Student: The target is bacterial 5-carboxymethyl-2-hydroxymuconate isomerase: MPHIIVEYTDHLNVDIEKLTIELHHTLCHQPTVTAQAVKTRALPVKATVVGEGKDHDKMIHICLKLLPGRDDNLRKAMAQALCDTARKIAMDEHITISVETAELHAPSYIK

The starting nanobody, numbered sequentially along its chain, is: DVQLVESGGGLVQPGGSLRLSCAASESISSDDFMAWYRQGPGEQRELVAVIKGGGRIYYADSVKGRFTISRDNAKNMVYLLMSNLRPEDTAVYYCNRDNEEPWGQGTQVTVSS

The predicted pose of the binder on its target:
């Protein structure tokens, strides 16, 4: 039941549709993922301040929400795969890219 | 809820073999992945092997070439054939579907002289 949520500085010079699709496909190829269960979306953020607040500094932040049961190494590998995909597509040193994993509360996750 | 019951664990000497079985209480969707995890004392539960709905298989590096996962959908069974067992393979082994609850009680594998 993975969810990929992308928050990004609005109006990036990045193909956000391609980014969203490629992140989705990257996760679908991971070991503990059922492709039919993956949901991916990207959300523009109208105002962002990154680091020292320079005008050209932008961000892409990716949250991967997962059901429990995976160890830290597996979660790190999944996050790294998403980060690598995002870097290939963005290809801009002024965009700070970060990925985190978050755990869904299995007893209250309704699908 | 699909209940999963692991069996086939035991005490074995280094170099030995065991076959673990996982019985499902009902049919498992052909789209679902089935996995074996293991948990040693004081450790996190770690991934051992996965068989995906399309038949693709993954093994953790630590077990590649020694363990074989398979599934028999007609019997609602998943198996883990473990060979050339090492002391570091000692753990409780869990079978799971899609990382969904419930998790079973697992089956203990102990590799010791």
């Amino acid at each position: 039941m993975p969810h990929i949520i992308v928050e990004y500085t609005d109006h990036l010079n990045v193909d956000i549709e391609k980014l969203t699709i490629e992140l989705h496909h990257t996760l679908c190829h991971q070991p503990t993922v059922t492709a039919q269960a993956v949901k991916t979306r990207a959300l523009p953020v109208k105002a962002t301040v990154v680091g020292e607040g320079k005008d050209h500094d932008k961000m892409i932040h990716i949250c991967l929400k997962l059901l429990p049961g995976r160890d830290d190494n597996l979660r790190k590998a999944m996050a790294q795969a998403l980060c690598d995909t995002a870097r290939k597509i963005a290809m801009d040193e002024h965009i700070t890219i970060s990925v985190e994993t978050a755990e869904l509360h299995a007893p209250s996750y309704i699908k | 809820d699909v209940q999963l019951v692991e069996s086939g664990g035991g005490l074995v000497q280094p170099g030995g073999s065991l076959r673990l079985s996982c019985a499902a209480s009902e049919s498992i969707s052909s789209d679902d992945f089935m996995a074996w995890y293991r948990q040693g004392p004081g450790e996190q539960r770690e991934l051992v092997a996965v068989i995906k709905g399309g038949g693709r298989i993954y093994y953790a590096d630590s077990v590649k070439g020694r363990f074989t996962i398979s599934r028999d959908n007609a019997k609602n069974m998943v198996y883990l054939l473990m060979s050339n067992l090492r002391p570091e393979d000692t753990a409780v082994y869990y079978c799971n579907r899609d990382n969904e609850e419930p998790w079973g009680q697992g089956t203990q594998v102990t590799v010791s002289s």

All structures and outcomes here are computed predictions, with nothing measured in a lab.

The first round makes V50W/E100D in the binder. What happens?

Tutor: V50 rests against target P31, while E100 touches target M1 and forms a salt bridge with target K111. The variant ranks far lower, with no reliable placement on the target. Tryptophan may crowd the proline, or the shorter aspartate may fall short of the lysine.

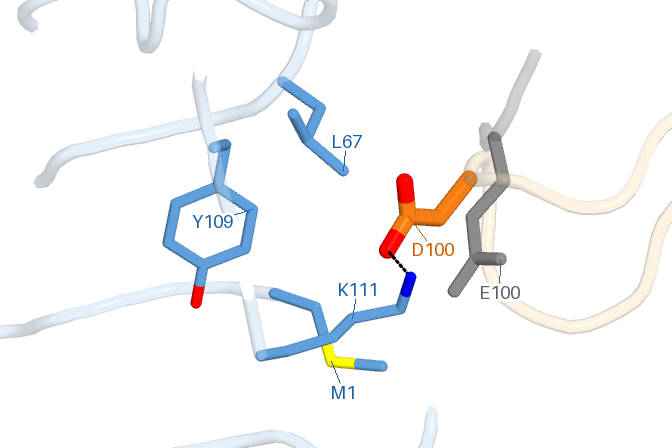
Binder E100D near target M1, L67 and K111, with the old side chain gray, the new one orange and target residues blue. Throughout, dashed lines are the polar contacts of just the one model drawn; some don't hold up in repeat predictions, and the text doesn't count them.

Student: What about Y58K/D98P?

Tutor: Y58 lies against target P31, and D98 hydrogen-bonds to target T34. This pair is predicted to bind much more weakly, and its pose is uncertain. Proline cannot make that side-chain bond and may distort the binder's CDR3 loop.

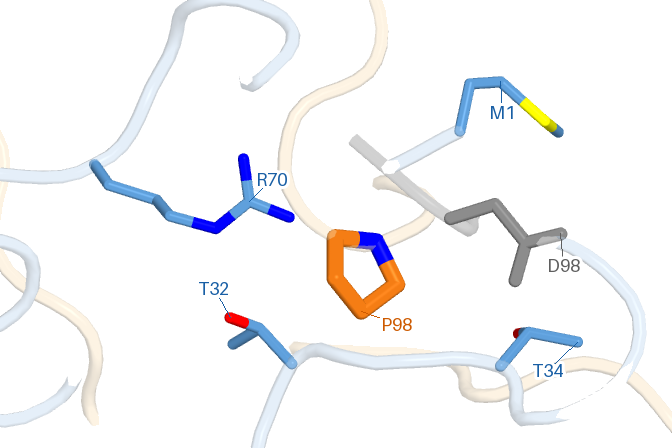
D98P overlaid on the earlier pose, near target T32, T34 and R70.

Student: How does K52V/D98N/E100D/E101V fare?

Tutor: K52 hydrogen-bonds to the target backbone at C28, Q30 and V33. D98, E100 and E101 meet target T34, M1/K111 and A106, respectively. The set ranks far worse, giving no trustworthy complex. Valine's side chain cannot donate hydrogen bonds, which is one plausible cause among these replacements.

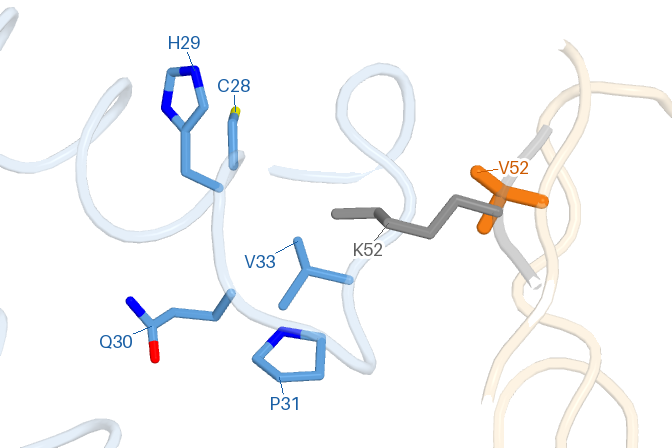
K52V overlaid on the earlier pose, beside target C28, Q30 and V33.

Student: And D98S/N99W?

Tutor: D98 bonds to target T34, while N99 bonds to the backbone of target P68 and leans on target R70. The variant underperforms badly in silico and cannot be placed with confidence. Disturbing neighboring polar contacts together may unsettle CDR3, though neither replacement can be blamed alone.

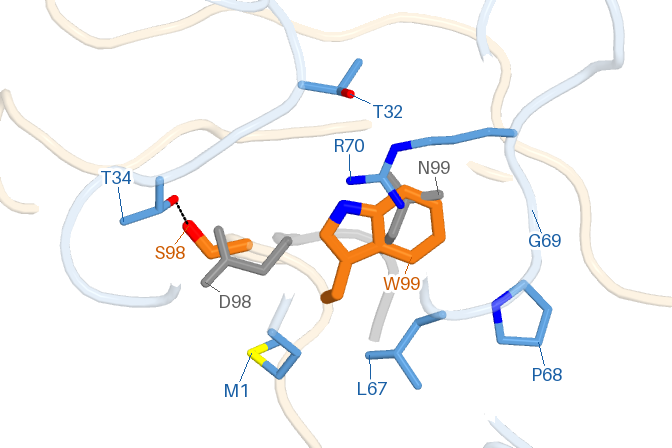
D98S/N99W with target T34, P68 and R70.

Student: What comes of F33W/K52Y/I57T/E100R?

Tutor: F33 covers target T32 and V33, K52 holds the target backbone, E100 pairs with target K111, and I57 has no consistent partner. The result ranks much lower, with no dependable pose. Tyrosine probably cannot mimic lysine's bonding, and arginine would bring positive charge toward target K111.

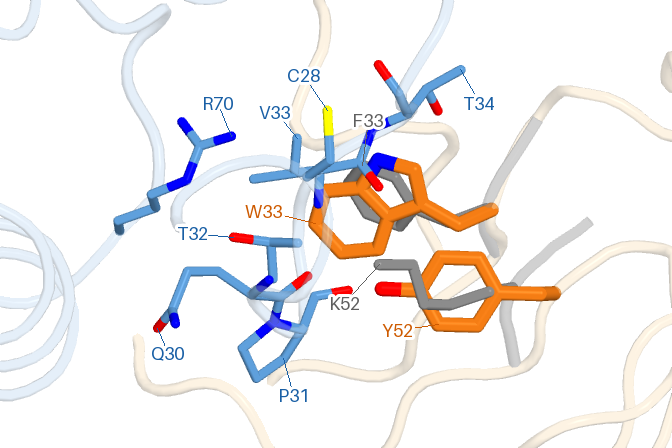
F33W/K52Y overlaid on the earlier pose, near target C28, Q30, T32 and V33.

Student: Next is R56Y/E100L.

Tutor: R56 only grazes target H29, whereas E100 meets target M1 and K111. Predicted binding is far weaker, and the arrangement is unresolved. Leucine cannot form a salt bridge, which may matter more than the faint contact at binder position 56.

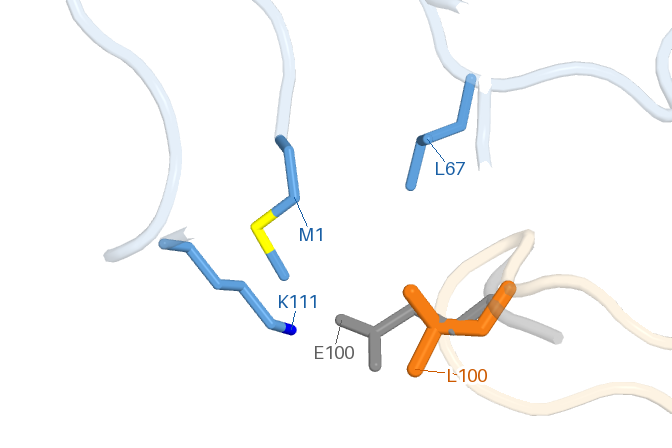
E100L overlaid on the earlier pose, near target M1, L67 and K111.

Student: What if the pair is R56Y/N99D?

Tutor: Alongside R56's light touch on target H29, this alters N99's contacts with target P68 and R70. It also ranks far worse, without a credible pose. Asparagine can donate a hydrogen bond to a backbone carbonyl and aspartate cannot, a possible explanation, although R56Y remains a suspect.

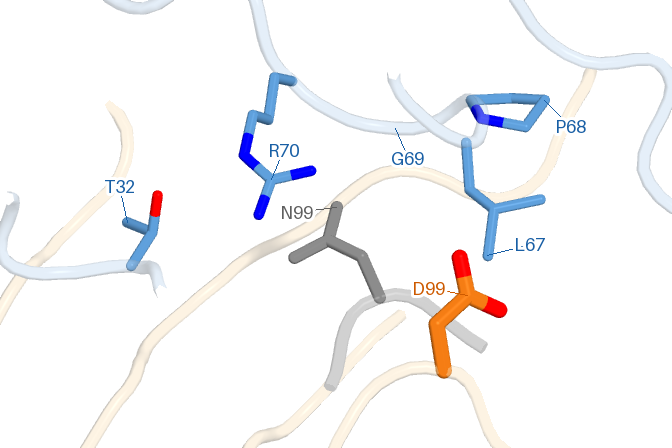
N99D beside target P68, G69 and R70.

Student: How about D31L/D32S/Y58G/N99D?

Tutor: D31 touches target Q36, D32 brushes target T34, Y58 meets target P31, and N99 bonds to target P68. The variant greatly underperforms in silico, leaving its position unclear. N99D may again cost a hydrogen bond, but all three binding loops change at once.

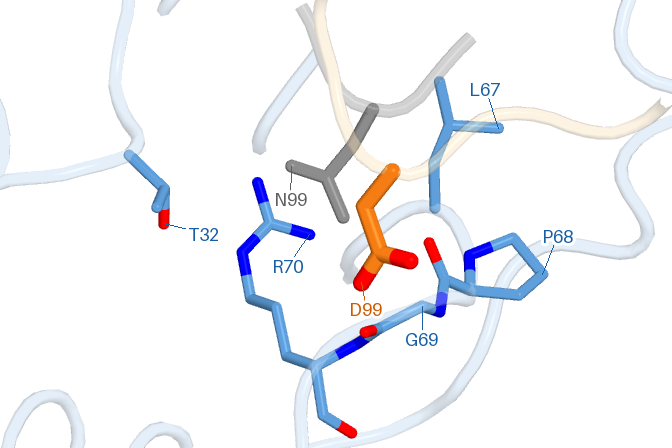
N99D overlaid on the earlier pose, near target L67, P68 and R70.

Student: And D31Y/D32V/F33T/N99W?

Tutor: The old CDR1 residues lie along target Q36, T34, T32 and V33, with N99 at target P68 and R70. This combination ranks far lower, and no convincing complex emerges. Remodelling three consecutive CDR1 residues may spoil their fit against the target loop.

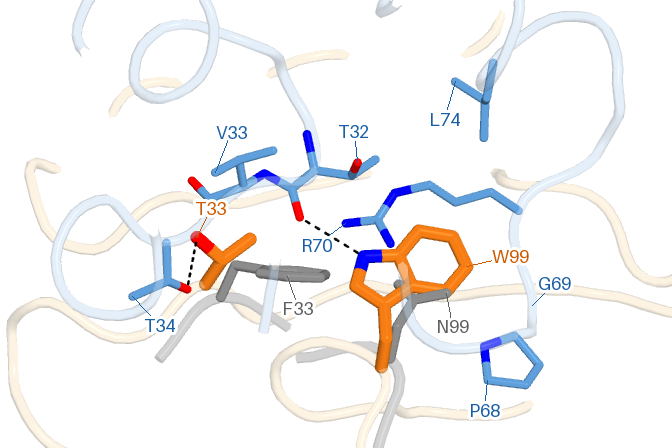
F33T/N99W with target T32, V33, P68 and R70.

Student: What does D31Q/K52E/Y58D/N99T do?

Tutor: D31 and Y58 touch target Q36 and P31, while K52 and N99 bond to the target backbone. The design is predicted to bind far more weakly, with no settled pose. Backbone carbonyl oxygens suit lysine's positive tip, so glutamate is probably a poor substitute.

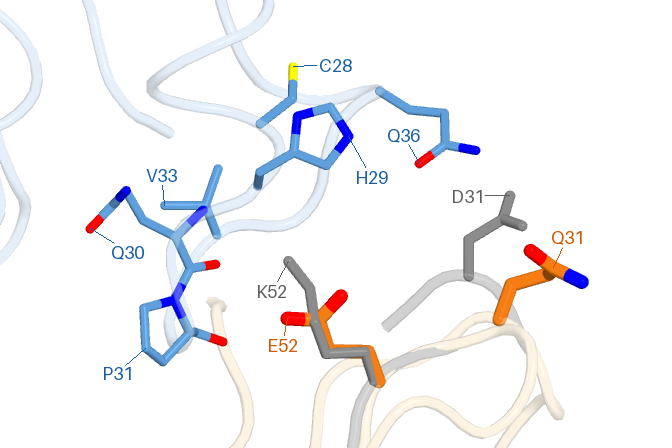
D31Q/K52E overlaid on the earlier pose, near target C28, Q30, V33 and Q36.

Student: And K52E/D98N?

Tutor: K52 bonds to target C28, Q30 and V33, and D98 to target T34. Again the variant ranks much worse and lacks a reliable placement. The recurring charge reversal looks the likelier cause. The starting sequence is still the working design.

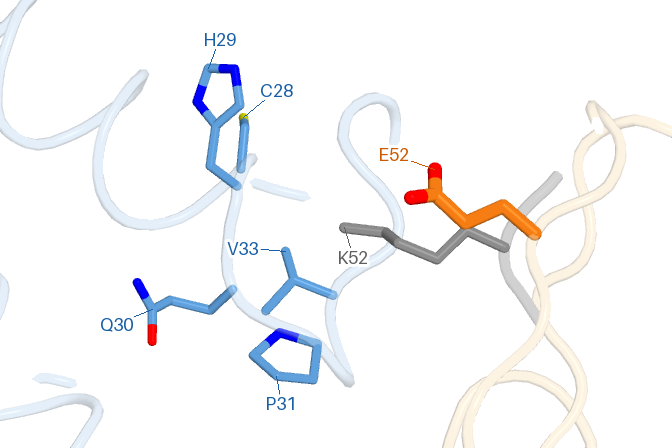
K52E overlaid on the earlier pose, beside target C28, Q30 and V33.

Student: Next comes F33L/V50S/Y58A/N99Y.

Tutor: F33 sits on target T32 and V33, V50 and Y58 on target P31, and N99 at target P68 and R70. This set ranks higher and becomes the working design.

Y99 now lies against target L67 and makes a backbone hydrogen bond to target K111. L33 keeps target T32, A58 keeps target P31, and S50 skims both. The pose shifts: binder L47 bonds backbone to backbone with target G69, binder D61 gains a backbone bond to target D71, and binder K52 settles against target P31. Binder D31 leaves target Q36, and binder Q44 loses its contacts with target D71 and the D72 backbone.

Smaller side chains around target P31 and T32 may let the nanobody reseat while tyrosine reaches a nonpolar patch, but the credit belongs to the whole set.

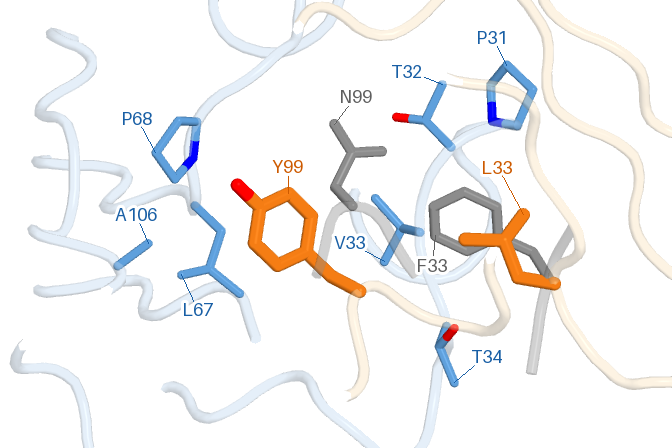
F33L/N99Y with target T32, V33, L67 and P68.

Student: From there, what does S50G/E100K do?

Tutor: S50 lightly touches target P31 and T32, and E100 now only brushes target K111. The pair underperforms heavily in silico. Neither new residue keeps a consistent contact. Losing such faint contacts hardly explains the drop, though repulsion between binder K100 and target K111 might contribute.

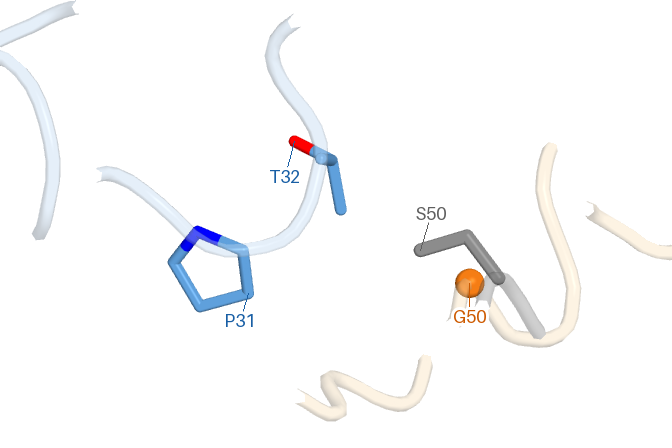
S50G beside target P31 and T32.

Student: What about L33F/S50Y/K52R/D98E?

Tutor: L33 and S50 sit by target T32, K52 grips the backbone around target P31, and D98 bonds to target T34. The variant ranks far lower, with its pose in doubt. Every replacement is larger, so together they may overcrowd this target loop even though the charges are preserved.

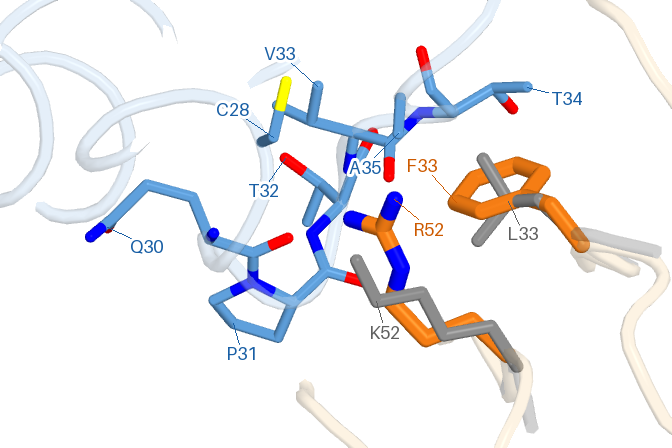
L33F/K52R overlaid on the earlier pose, near target C28, Q30, T32 and V33.

Student: And R56A/A58G/Y59L/D98N?

Tutor: R56 now bonds to the backbone of target H29, A58 rests on target P31, Y59 grazes target L74, and D98 bonds to target T34. The variant ranks about the same, so the working design stays.

The new residues make only glancing contacts: A56 and G58 around target P31, L59 with target L74, and N98 with target M1 and T34. Binder Y99 also loses its bond to target K111. The lost hydrogen bonds therefore seem dispensable in this setting.

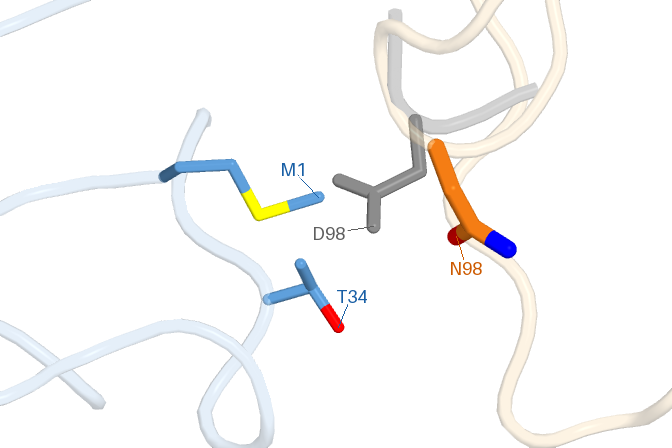
D98N with target M1 and T34.

Student: How does L33Q/K52L/R56Q/E100Q compare?

Tutor: L33 touches target T32, K52 and R56 bond to the target backbone, and E100 skims target K111. Binding is predicted to be much weaker, with no believable pose. Leucine cannot supply lysine's hydrogen bonds, a likely contributor, although the other replacements may hurt too.

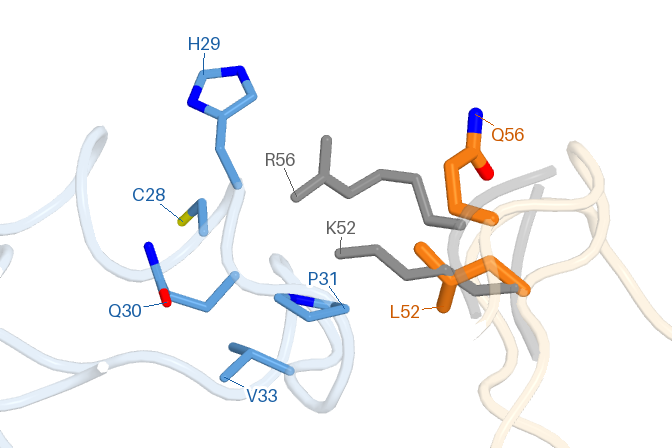
K52L/R56Q overlaid on the earlier pose, near target C28, H29, Q30 and V33.

Student: What happens with R56K/Y99W?

Tutor: R56 bonds to the backbone of target H29, while Y99 touches target L67 and bonds to target K111. This pair outperforms the working design in silico and is kept. K56 rests on target P31, and W99 spreads across target L67, P68 and A106. Binder D98 loses its packing against target T34 but retains the hydrogen bond.

The broader ring probably covers the nonpolar patch better, though K56 may contribute. Tryptophan at 99 also appears in two earlier, much lower-ranked variants, so its value seems to depend on the surrounding residues.

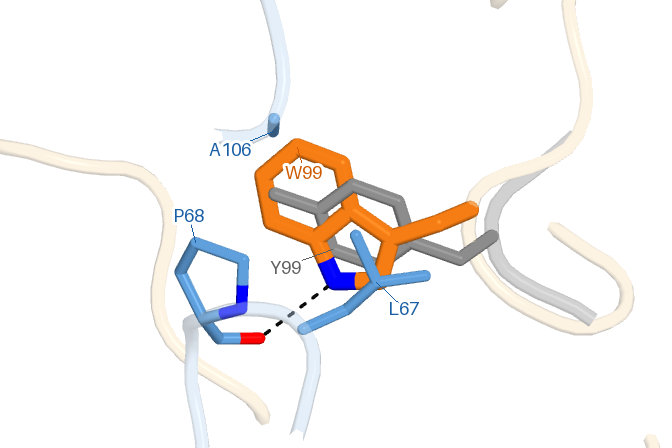
Y99W with target L67, P68 and A106.

Student: Which design is best overall?

Tutor: The one carrying F33L/V50S/R56K/Y58A/N99W, which ranks far higher than the start: DVQLVESGGGLVQPGGSLRLSCAASESISSDDLMAWYRQGPGEQRELVASIKGGGKIAYADSVKGRFTISRDNAKNMVYLLMSNLRPEDTAVYYCNRDWEEPWGQGTQVTVSS

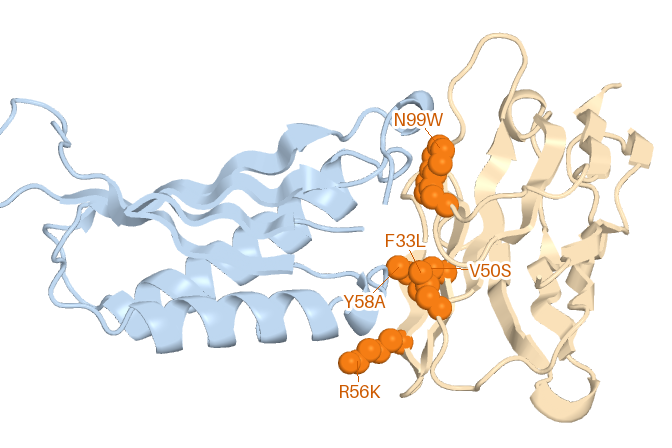
The whole final complex, with the target pale blue, the binder pale orange and side chains that differ from the start as orange spheres.

Student: So what does this target want from a binder?

Tutor: The predictions favor lysine at binder position 52, bonding to the backbone of target C28, Q30 and V33. Around it, they favor modest side chains against target P31 and T32: binder L33, A58 and S50, which ends up bonding to the backbone of target P31. Binder K56 lies against that proline too.

With those in place, they favor a large aromatic at binder position 99, over target L67, P68 and A106. The framework contributes as well, with L47 against target T32, G69 and R70, and D61 bonding to target D71 and N73 despite D71's like charge. Binder D98 bonds to target T34, though asparagine can be tolerated there.

The predictions disfavor bulky aromatics at binder position 50, aspartate at 99, and replacing binder K52 or E100, even though E100 is not among the main final contacts. Since no replacement is tried alone, each of these preferences is inferred from combinations.